Mutating a nanobody against the ATP synthase epsilon chain

The target was the ATP synthase epsilon chain from Commensalibacter.

Target sequence: MSIQLEIVSPEKVVVSQQVDMAVLPGLEGDIAAMEGHVPMILLLRGGVIHLYVGDKITDSFFVESGFAEMKETGCTVLAKEVKKLDELSEEVATKLLADLEESFKEAAKGNDAERQRELIDEMQNAQVMLELATSVKK

Starting nanobody, numbered sequentially along the chain: EVQLVESGGGLVQPGGSLTLSCAASGSTISDDLAAWYRQAPGKKRELVAGINDEDITVYADSVKGRFTISRDNAKNSVYLQMNSLRAEDTAVYYCAVLARGERATLHWGQGTLVTVSS

Folding the sequences together gives this model.
Amino acid sequence: MSIQLEIVSPEKVVVSQQVDMAVLPGLEGDIAAMEGHVPMILLLRGGVIHLYVGDKITDSFFVESGFAEMKETGCTVLAKEVKKLDELSEEVATKLLADLEESFKEAAKGNDAERQRELIDEMQNAQVMLELATSVKK
Amino acid sequence: EVQLVESGGGLVQPGGSLTLSCAASGSTISDDLAAWYRQAPGKKRELVAGINDEDITVYADSVKGRFTISRDNAKNSVYLQMNSLRAEDTAVYYCAVLARGERATLHWGQGTLVTVSS
């Protein structure tokens, strides 16, 4: 039995397919979307969505943040940014993290609390991307 | 094809309130997932609130307790009530609807500007 999974970024629909299960990185823990799940909406943290056919992960996508609607036969993810796991690069993630750390130092000097909060969120996402890119290489 | 028109933006003082409206035409959106996003100058577009066809809602932490998303299916519209506005809420606000048919299609409005300033 399968569900219709859609993963949507602000620009486009990135994924639209039938899967047996999708595991989502919810703020309070990973949660499985599969046929028969009670309806709910949840916030997502930066993390990986794993798509299953049978017992096997067939695709994995990094999502930066967003929310997901789970229904009995479908799951829709609206995400700030979506990248297929193969597209992650340790070099790119390392460079991004270094740039964000520099920006945070400048915001801290300027006492800009809103900017600091934004940068902390971006640094957390960049760190997750780095960890995933390092893991995928293995 | 659904078309979305936002309205209700404007200039308001800190602590004030505004109600944004998103009127849909071309299709009924009563079965669709709807959301409000915002984009401040020089920043990325961010989620503010979402609502599904069963009126289950979700809010970004930065607006929780101050903003309320709702829908009125008779008017084919989605709303964002914004209370206790702060300067950091200044942004262009966008309505988004995920129209569900055989393929999901994301639709955006043109945006409405909210400015919170003395």

All structures and outcomes here were predicted by computer, and none was measured in an experiment.

1. L33G/I56L, in CDR1 and CDR2 of the binder, was predicted to bind worse than the starting design. Neither nanobody could be placed reliably on the target, so there were no contacts to explain the difference. The starting design remained the running best.

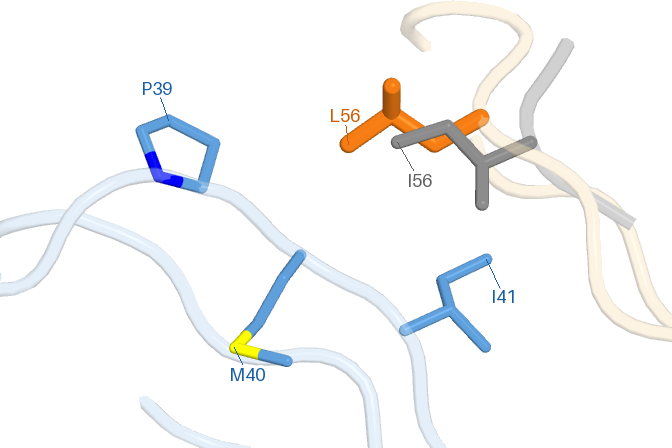
Binder mutation I56L with target P39, M40 and I41, showing the old side chain in gray, the new one in orange and the target residues in blue. Only one of the repeated predictions is pictured each time, with dashes for its possible hydrogen bonds; the text counts only contacts that most of the models share.

2. D53Y/L106R put an aromatic ring in CDR2 and a positive charge in CDR3, and predicted affinity was lower. The binding position was still uncertain, so the loss could not be traced to any interaction. Both mutations were dropped.

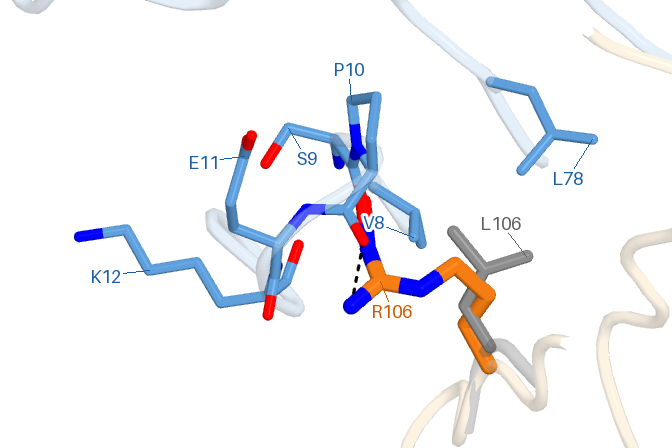
Binder mutation L106R with the target stretch from V8 to K12 and target L78.

3. I56L/E102G, in CDR2 and CDR3, was predicted to bind far better. The nanobody now took up a credible position, with its L56 against target P39 and M40, nonpolar partners that suit a leucine. Binder G102 made no consistent contact. Removing the glutamate may have relieved an unfavorable charge or let the loop bend more easily, but neither mutation was tested alone, so the gain belonged to the pair. This variant became the running best.

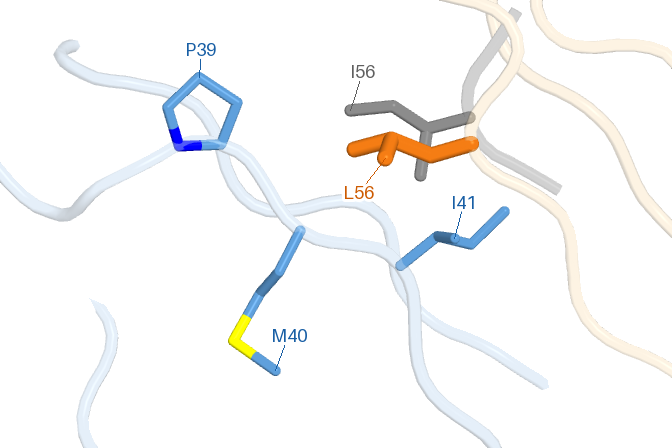
Binder mutation I56L beside target P39, M40 and I41.

4. E54D/R100E shortened an acidic side chain in CDR2 and reversed a charge in CDR3, and was predicted to be damaging. Binder E54 had grazed target P39, whereas D54 had no lasting contact, and binder L56 also lost its packing against P39. Binder R100 had lain near the similarly charged target K71, but E100 formed no salt bridge with that lysine and only brushed target T76. Any relief of repulsion was apparently outweighed, perhaps by the looser fit of CDR2. The running best was kept.

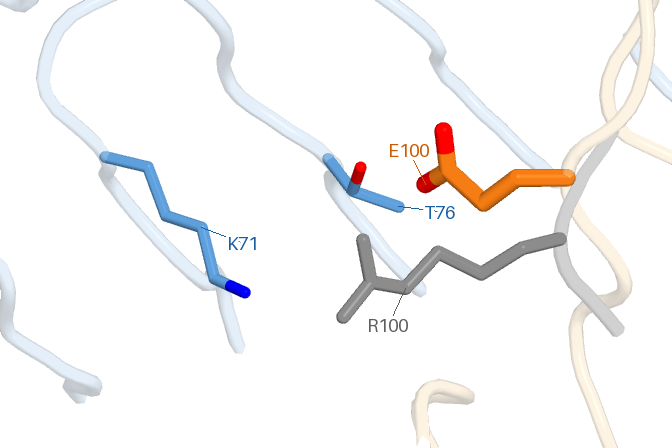
Binder mutation R100E with target K71 and T76.

5. E54F, in CDR2, was predicted to be tolerated, leaving binding about the same. Where the glutamate had hardly reached target P39, the phenylalanine rested against both P39 and K71. Elsewhere, binder W108 gained a hydrogen bond to the backbone of target P10, while binder K43 lost its salt bridge to target E114. These gains and losses may have cancelled, and the mutation was not carried forward.

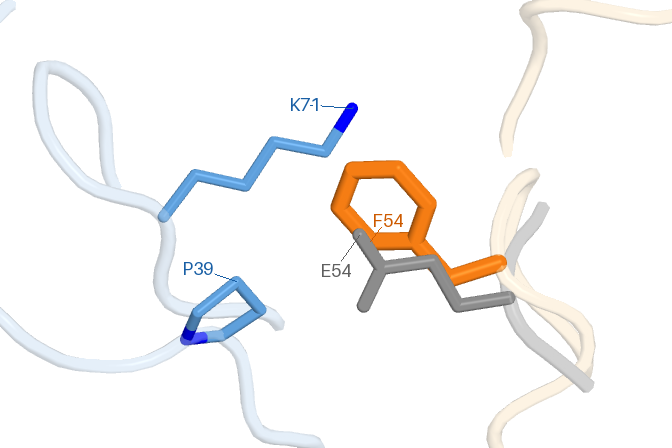
Binder mutation E54F with target P39 and K71.

6. G50A added a methyl group in CDR2, and predicted affinity was higher. The glycine had made only glancing contact with target I41, whereas the alanine sat against the ring of target F67. Nearby packing shifted as well: binder L106 gained contact with target L78 as binder L33 lost it, and binder V58 came away from target F67. The methyl probably filled a small hydrophobic space, and it may also have steadied the backbone. G50A joined I56L/E102G in the running best.

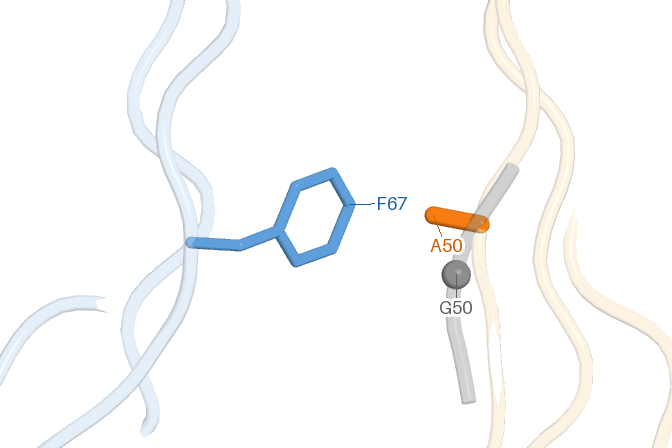
Binder mutation G50A beside target F67.

7. V58Y/A104L enlarged side chains in CDR2 and CDR3 and was expected to hurt binding. Binder V58 had lain across target I41, L42 and L43, and the tyrosine kept only I41 and L43. Binder L104 pressed against target E6 and V13, which the alanine had scarcely reached. The aromatic ring may have fitted the hydrophobic strand less well than a compact valine, or the leucine may have been a poor neighbor for the charged E6. Neither mutation was kept.

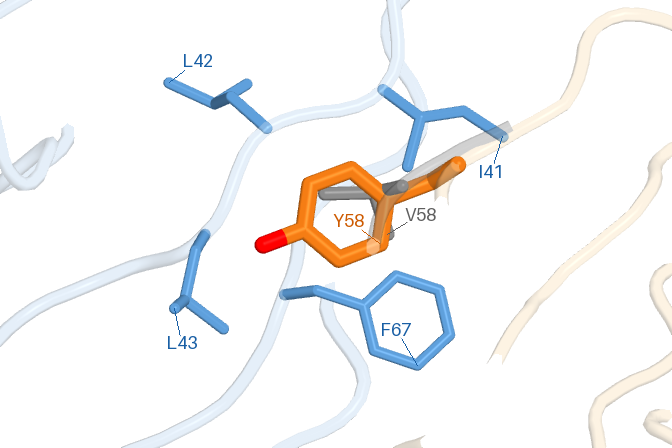
Binder mutation V58Y with target I41, L42, L43 and F67.

8. N52H, in CDR2, was predicted to bind far worse. The asparagine had rested on target I41 and formed a hydrogen bond to target E69. With histidine there, the nanobody no longer had a reliable position on the target. Histidine can also form hydrogen bonds, so the likely problem was the size and geometry of its ring at a site suited to a small amide. The running best retained N52.

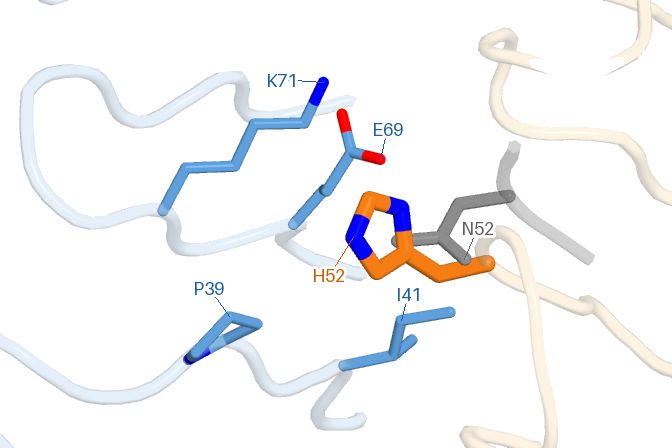
Binder mutation N52H with target P39, I41, E69 and K71.

9. E54F/L106F placed phenylalanines in CDR2 and CDR3, and predicted affinity fell. Binder F54 leaned on target P39, replacing faint contacts with P39 and K71. Binder F106 kept the leucine's contacts with target P10 and L78 and added V8. Packing also appeared between binder V58 and target F67, and between binder W108 and target P10, so the contacts did not explain the loss. Because E54F had been neutral on an earlier running best, L106F was the likelier cause, although it was not isolated. The variant was set aside.

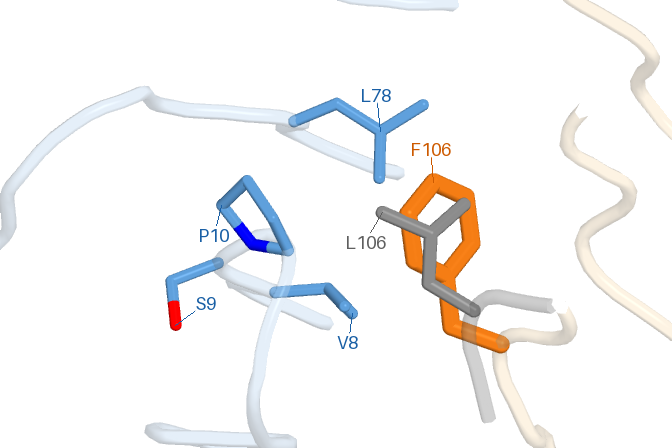
Binder mutation L106F with target V8, S9, P10 and L78.

10. T28D/A99R, in CDR1 and CDR3, was predicted to be advantageous. Neither position had a persistent contact with the target before or after the change. However, the backbones of binder G101 and G102 gained hydrogen bonds to target E6, binder Y37 in the framework met target L78, and binder K44 no longer lay near the like-charged target K80. The effect was probably indirect, perhaps a change in loop shape that turned CDR3 backbone amides toward the E6 carboxylate. The two mutations could not be judged separately, and both entered the running best.

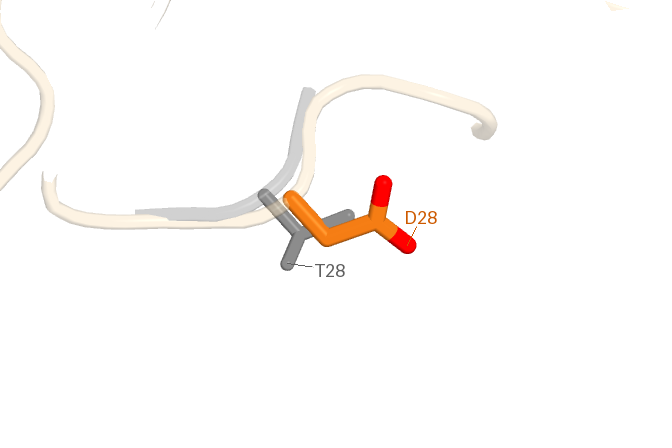
Binder mutation T28D, with no target residue near enough to be drawn.

11. L33F, in CDR1, was predicted to be severely damaging. The phenylalanine kept the leucine's contacts with target F67 and E69 and also reached target L78, while binder N52 gained packing against target I41. However, binder Y37 lost contact with L78, and binder G102 and R103 lost their backbone hydrogen bonds to target E6. The larger ring seemed to compete with Y37 for space and to shift CDR3, so that a local gain came at the expense of the wider interface. The running best kept L33.

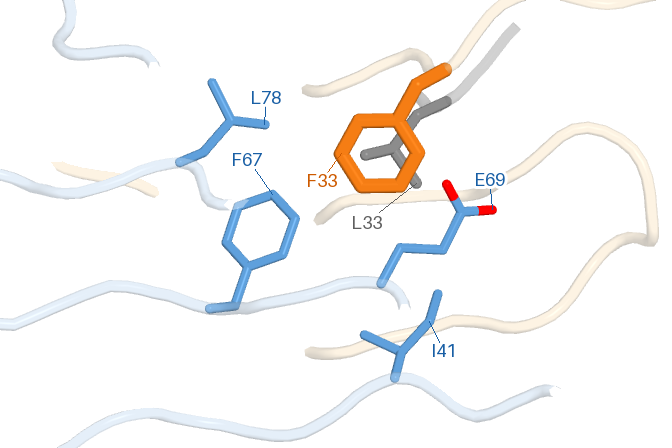
Binder mutation L33F with target I41, F67, E69 and L78.

12. With Y59L/G102R, in CDR2 and CDR3, predicted affinity was much lower. Binder position 59 only skimmed target L43, whether it held tyrosine or leucine. Binder G102 had formed backbone hydrogen bonds to target E6 and S16, but R102 made only marginal contact with them, and binder R103 and A104 lost their backbone bonds to E6 as well. Glycine can adopt backbone angles that are difficult for other residues, so a distorted CDR3 turn was a plausible cause, though Y59L could have contributed. The variant was discarded.

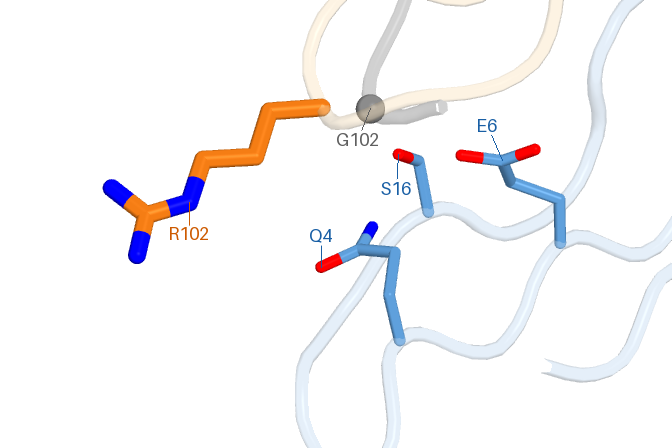
Binder mutation G102R with target Q4, E6 and S16.

13. R100K/L106W, both in CDR3, was predicted to bind far worse. Binder K100 preserved the arginine's salt bridge to target E69 and its packing against target T76, added a hydrogen bond to T76, and no longer lay close to target K71. Binder W106 kept target P10 and L78 but lost V8. Binder L98 shifted from target V8 to L78, binder Y37 lost L78, and binder G101 lost its backbone bond to target E6. Binder K44 also returned to the vicinity of target K80. The bulky tryptophan may have crowded this patch, but its effect was not separated from that of the lysine. The running best was unchanged.

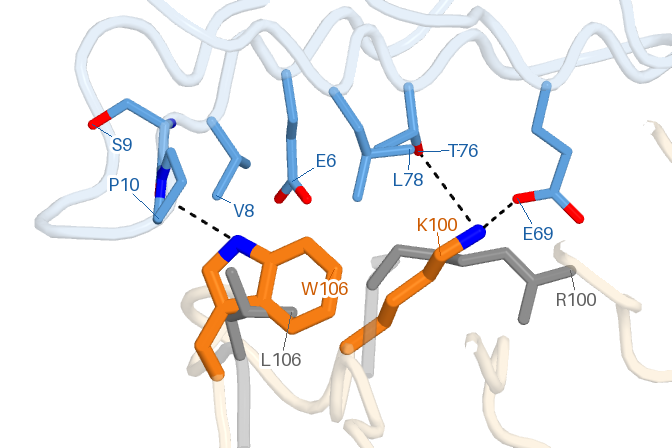
Binder mutations L106W and R100K with target E6, V8, P10, E69, T76 and L78.

14. V58L/A104R, in CDR2 and CDR3, was expected to hurt. Binder L58 retained the valine's contacts with target I41, L42 and L43 and added F67. Binder R104 stayed against target E6, exchanging the alanine's backbone hydrogen bond for a salt bridge, and also bonded to target T76. Meanwhile, binder G101 and G102 lost their backbone bonds to E6, and binder Y37 left target L78. A salt bridge from a long, flexible side chain may have been a poor substitute for the backbone's hold on E6. Neither mutation was carried forward.

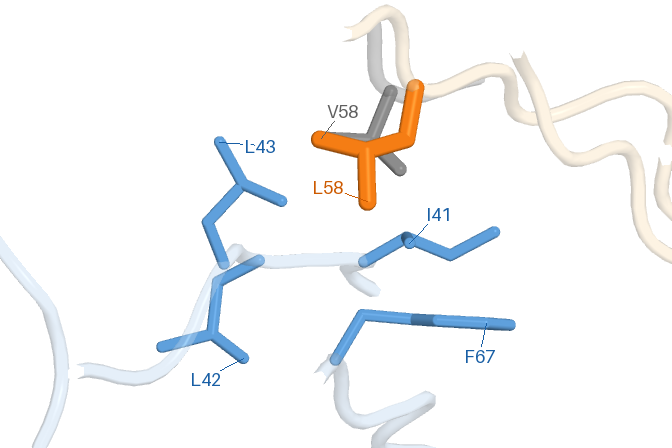
Binder mutation V58L with target I41, L42, L43 and F67.

15. G102L/A104K replaced two small CDR3 residues with larger ones and was predicted to bind worse. Binder L102 had no stable contact in place of the glycine's bonds to target E6 and S16. Binder K104 still touched E6 but had no backbone bond to it, and binder G101 and R103 lost theirs too. Binder Y37 came off target L78, while binder N52 and L56 gained contact with target I41. The added CDR2 packing apparently did not make up for the loosened CDR3, and the running best stood.

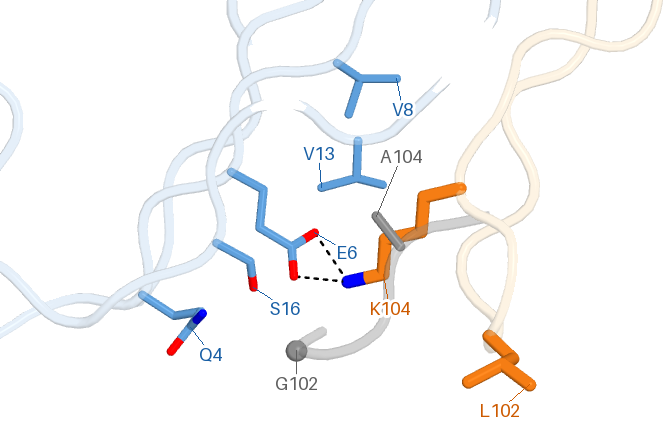
Binder mutations A104K and G102L with target Q4, E6, V8, V13 and S16.

16. L98H, in CDR3, lowered predicted affinity. The leucine had rested on target V8 and T76, whereas the histidine lay against V8 and L78 and formed a hydrogen bond to target E6. Binder N52 and L56 again gained contact with target I41, but binder G102 lost its bonds to target E6 and S16, and binder Y37 lost target L78. The polar ring may have competed with the loop backbone for E6 and with Y37 for L78. The mutation was dropped.

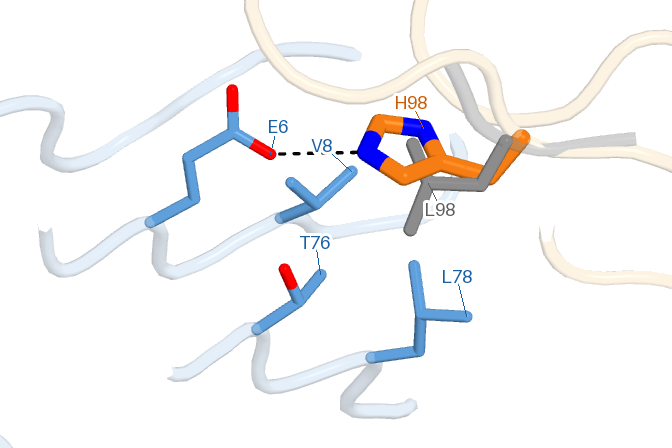
Binder mutation L98H with target E6, V8, T76 and L78.

The best design overall was variant 10, which carried T28D/G50A/I56L/A99R/E102G. It was predicted to bind far better than the starting nanobody, although its interface was modelled with only moderate confidence.

Final sequence: EVQLVESGGGLVQPGGSLTLSCAASGSDISDDLAAWYRQAPGKKRELVAAINDEDLTVYADSVKGRFTISRDNAKNSVYLQMNSLRAEDTAVYYCAVLRRGGRATLHWGQGTLVTVSS

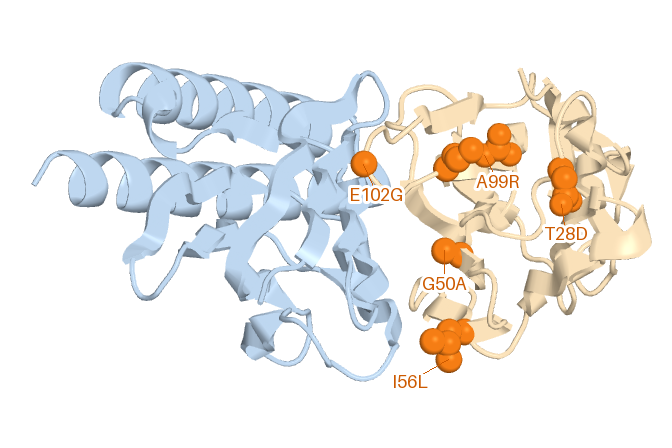
The whole final complex, with the target in pale blue, the binder in pale orange and the side chains that differ from the start as orange spheres.

Against this target, the predictions favored a CDR3 that held target E6 through its backbone, from binder G101 to A104, with G102 also reaching target S16. Glycine at binder position 102 and alanine at 104 appeared to suit this arrangement, although their replacements were always tested alongside another mutation. Binder D28 and R99 were favored as a pair, probably through an indirect effect on the loops.

The predictions also favored nonpolar side chains of modest size over the target's hydrophobic surface. Binder L33, L47 and A50 covered target F67, binder L56 met target P39 and M40, and binder V58 lay along target I41 to L43. Binder L98 and L106, with the framework aromatics Y37 and W108, covered the patch formed by target V8, P10, T76 and L78. Among the polar contacts, the small amide of binder N52 at target E69 had the clearest support. It was accompanied by salt bridges from binder R100 to target E69, binder D53 to target K71, and binder K43 to target E114 and E118.

The clearest changes to avoid were phenylalanine at binder position 33 and histidine at 52 or 98, each predicted to hurt on its own. Variants that included larger residues at binder positions 58, 102, 104 or 106, or an acidic residue at 100, were also disfavored. Once the CDR3 backbone held target E6 and binder Y37 lay on target L78, the predictions favored preserving those interactions over adding side-chain contacts at their expense.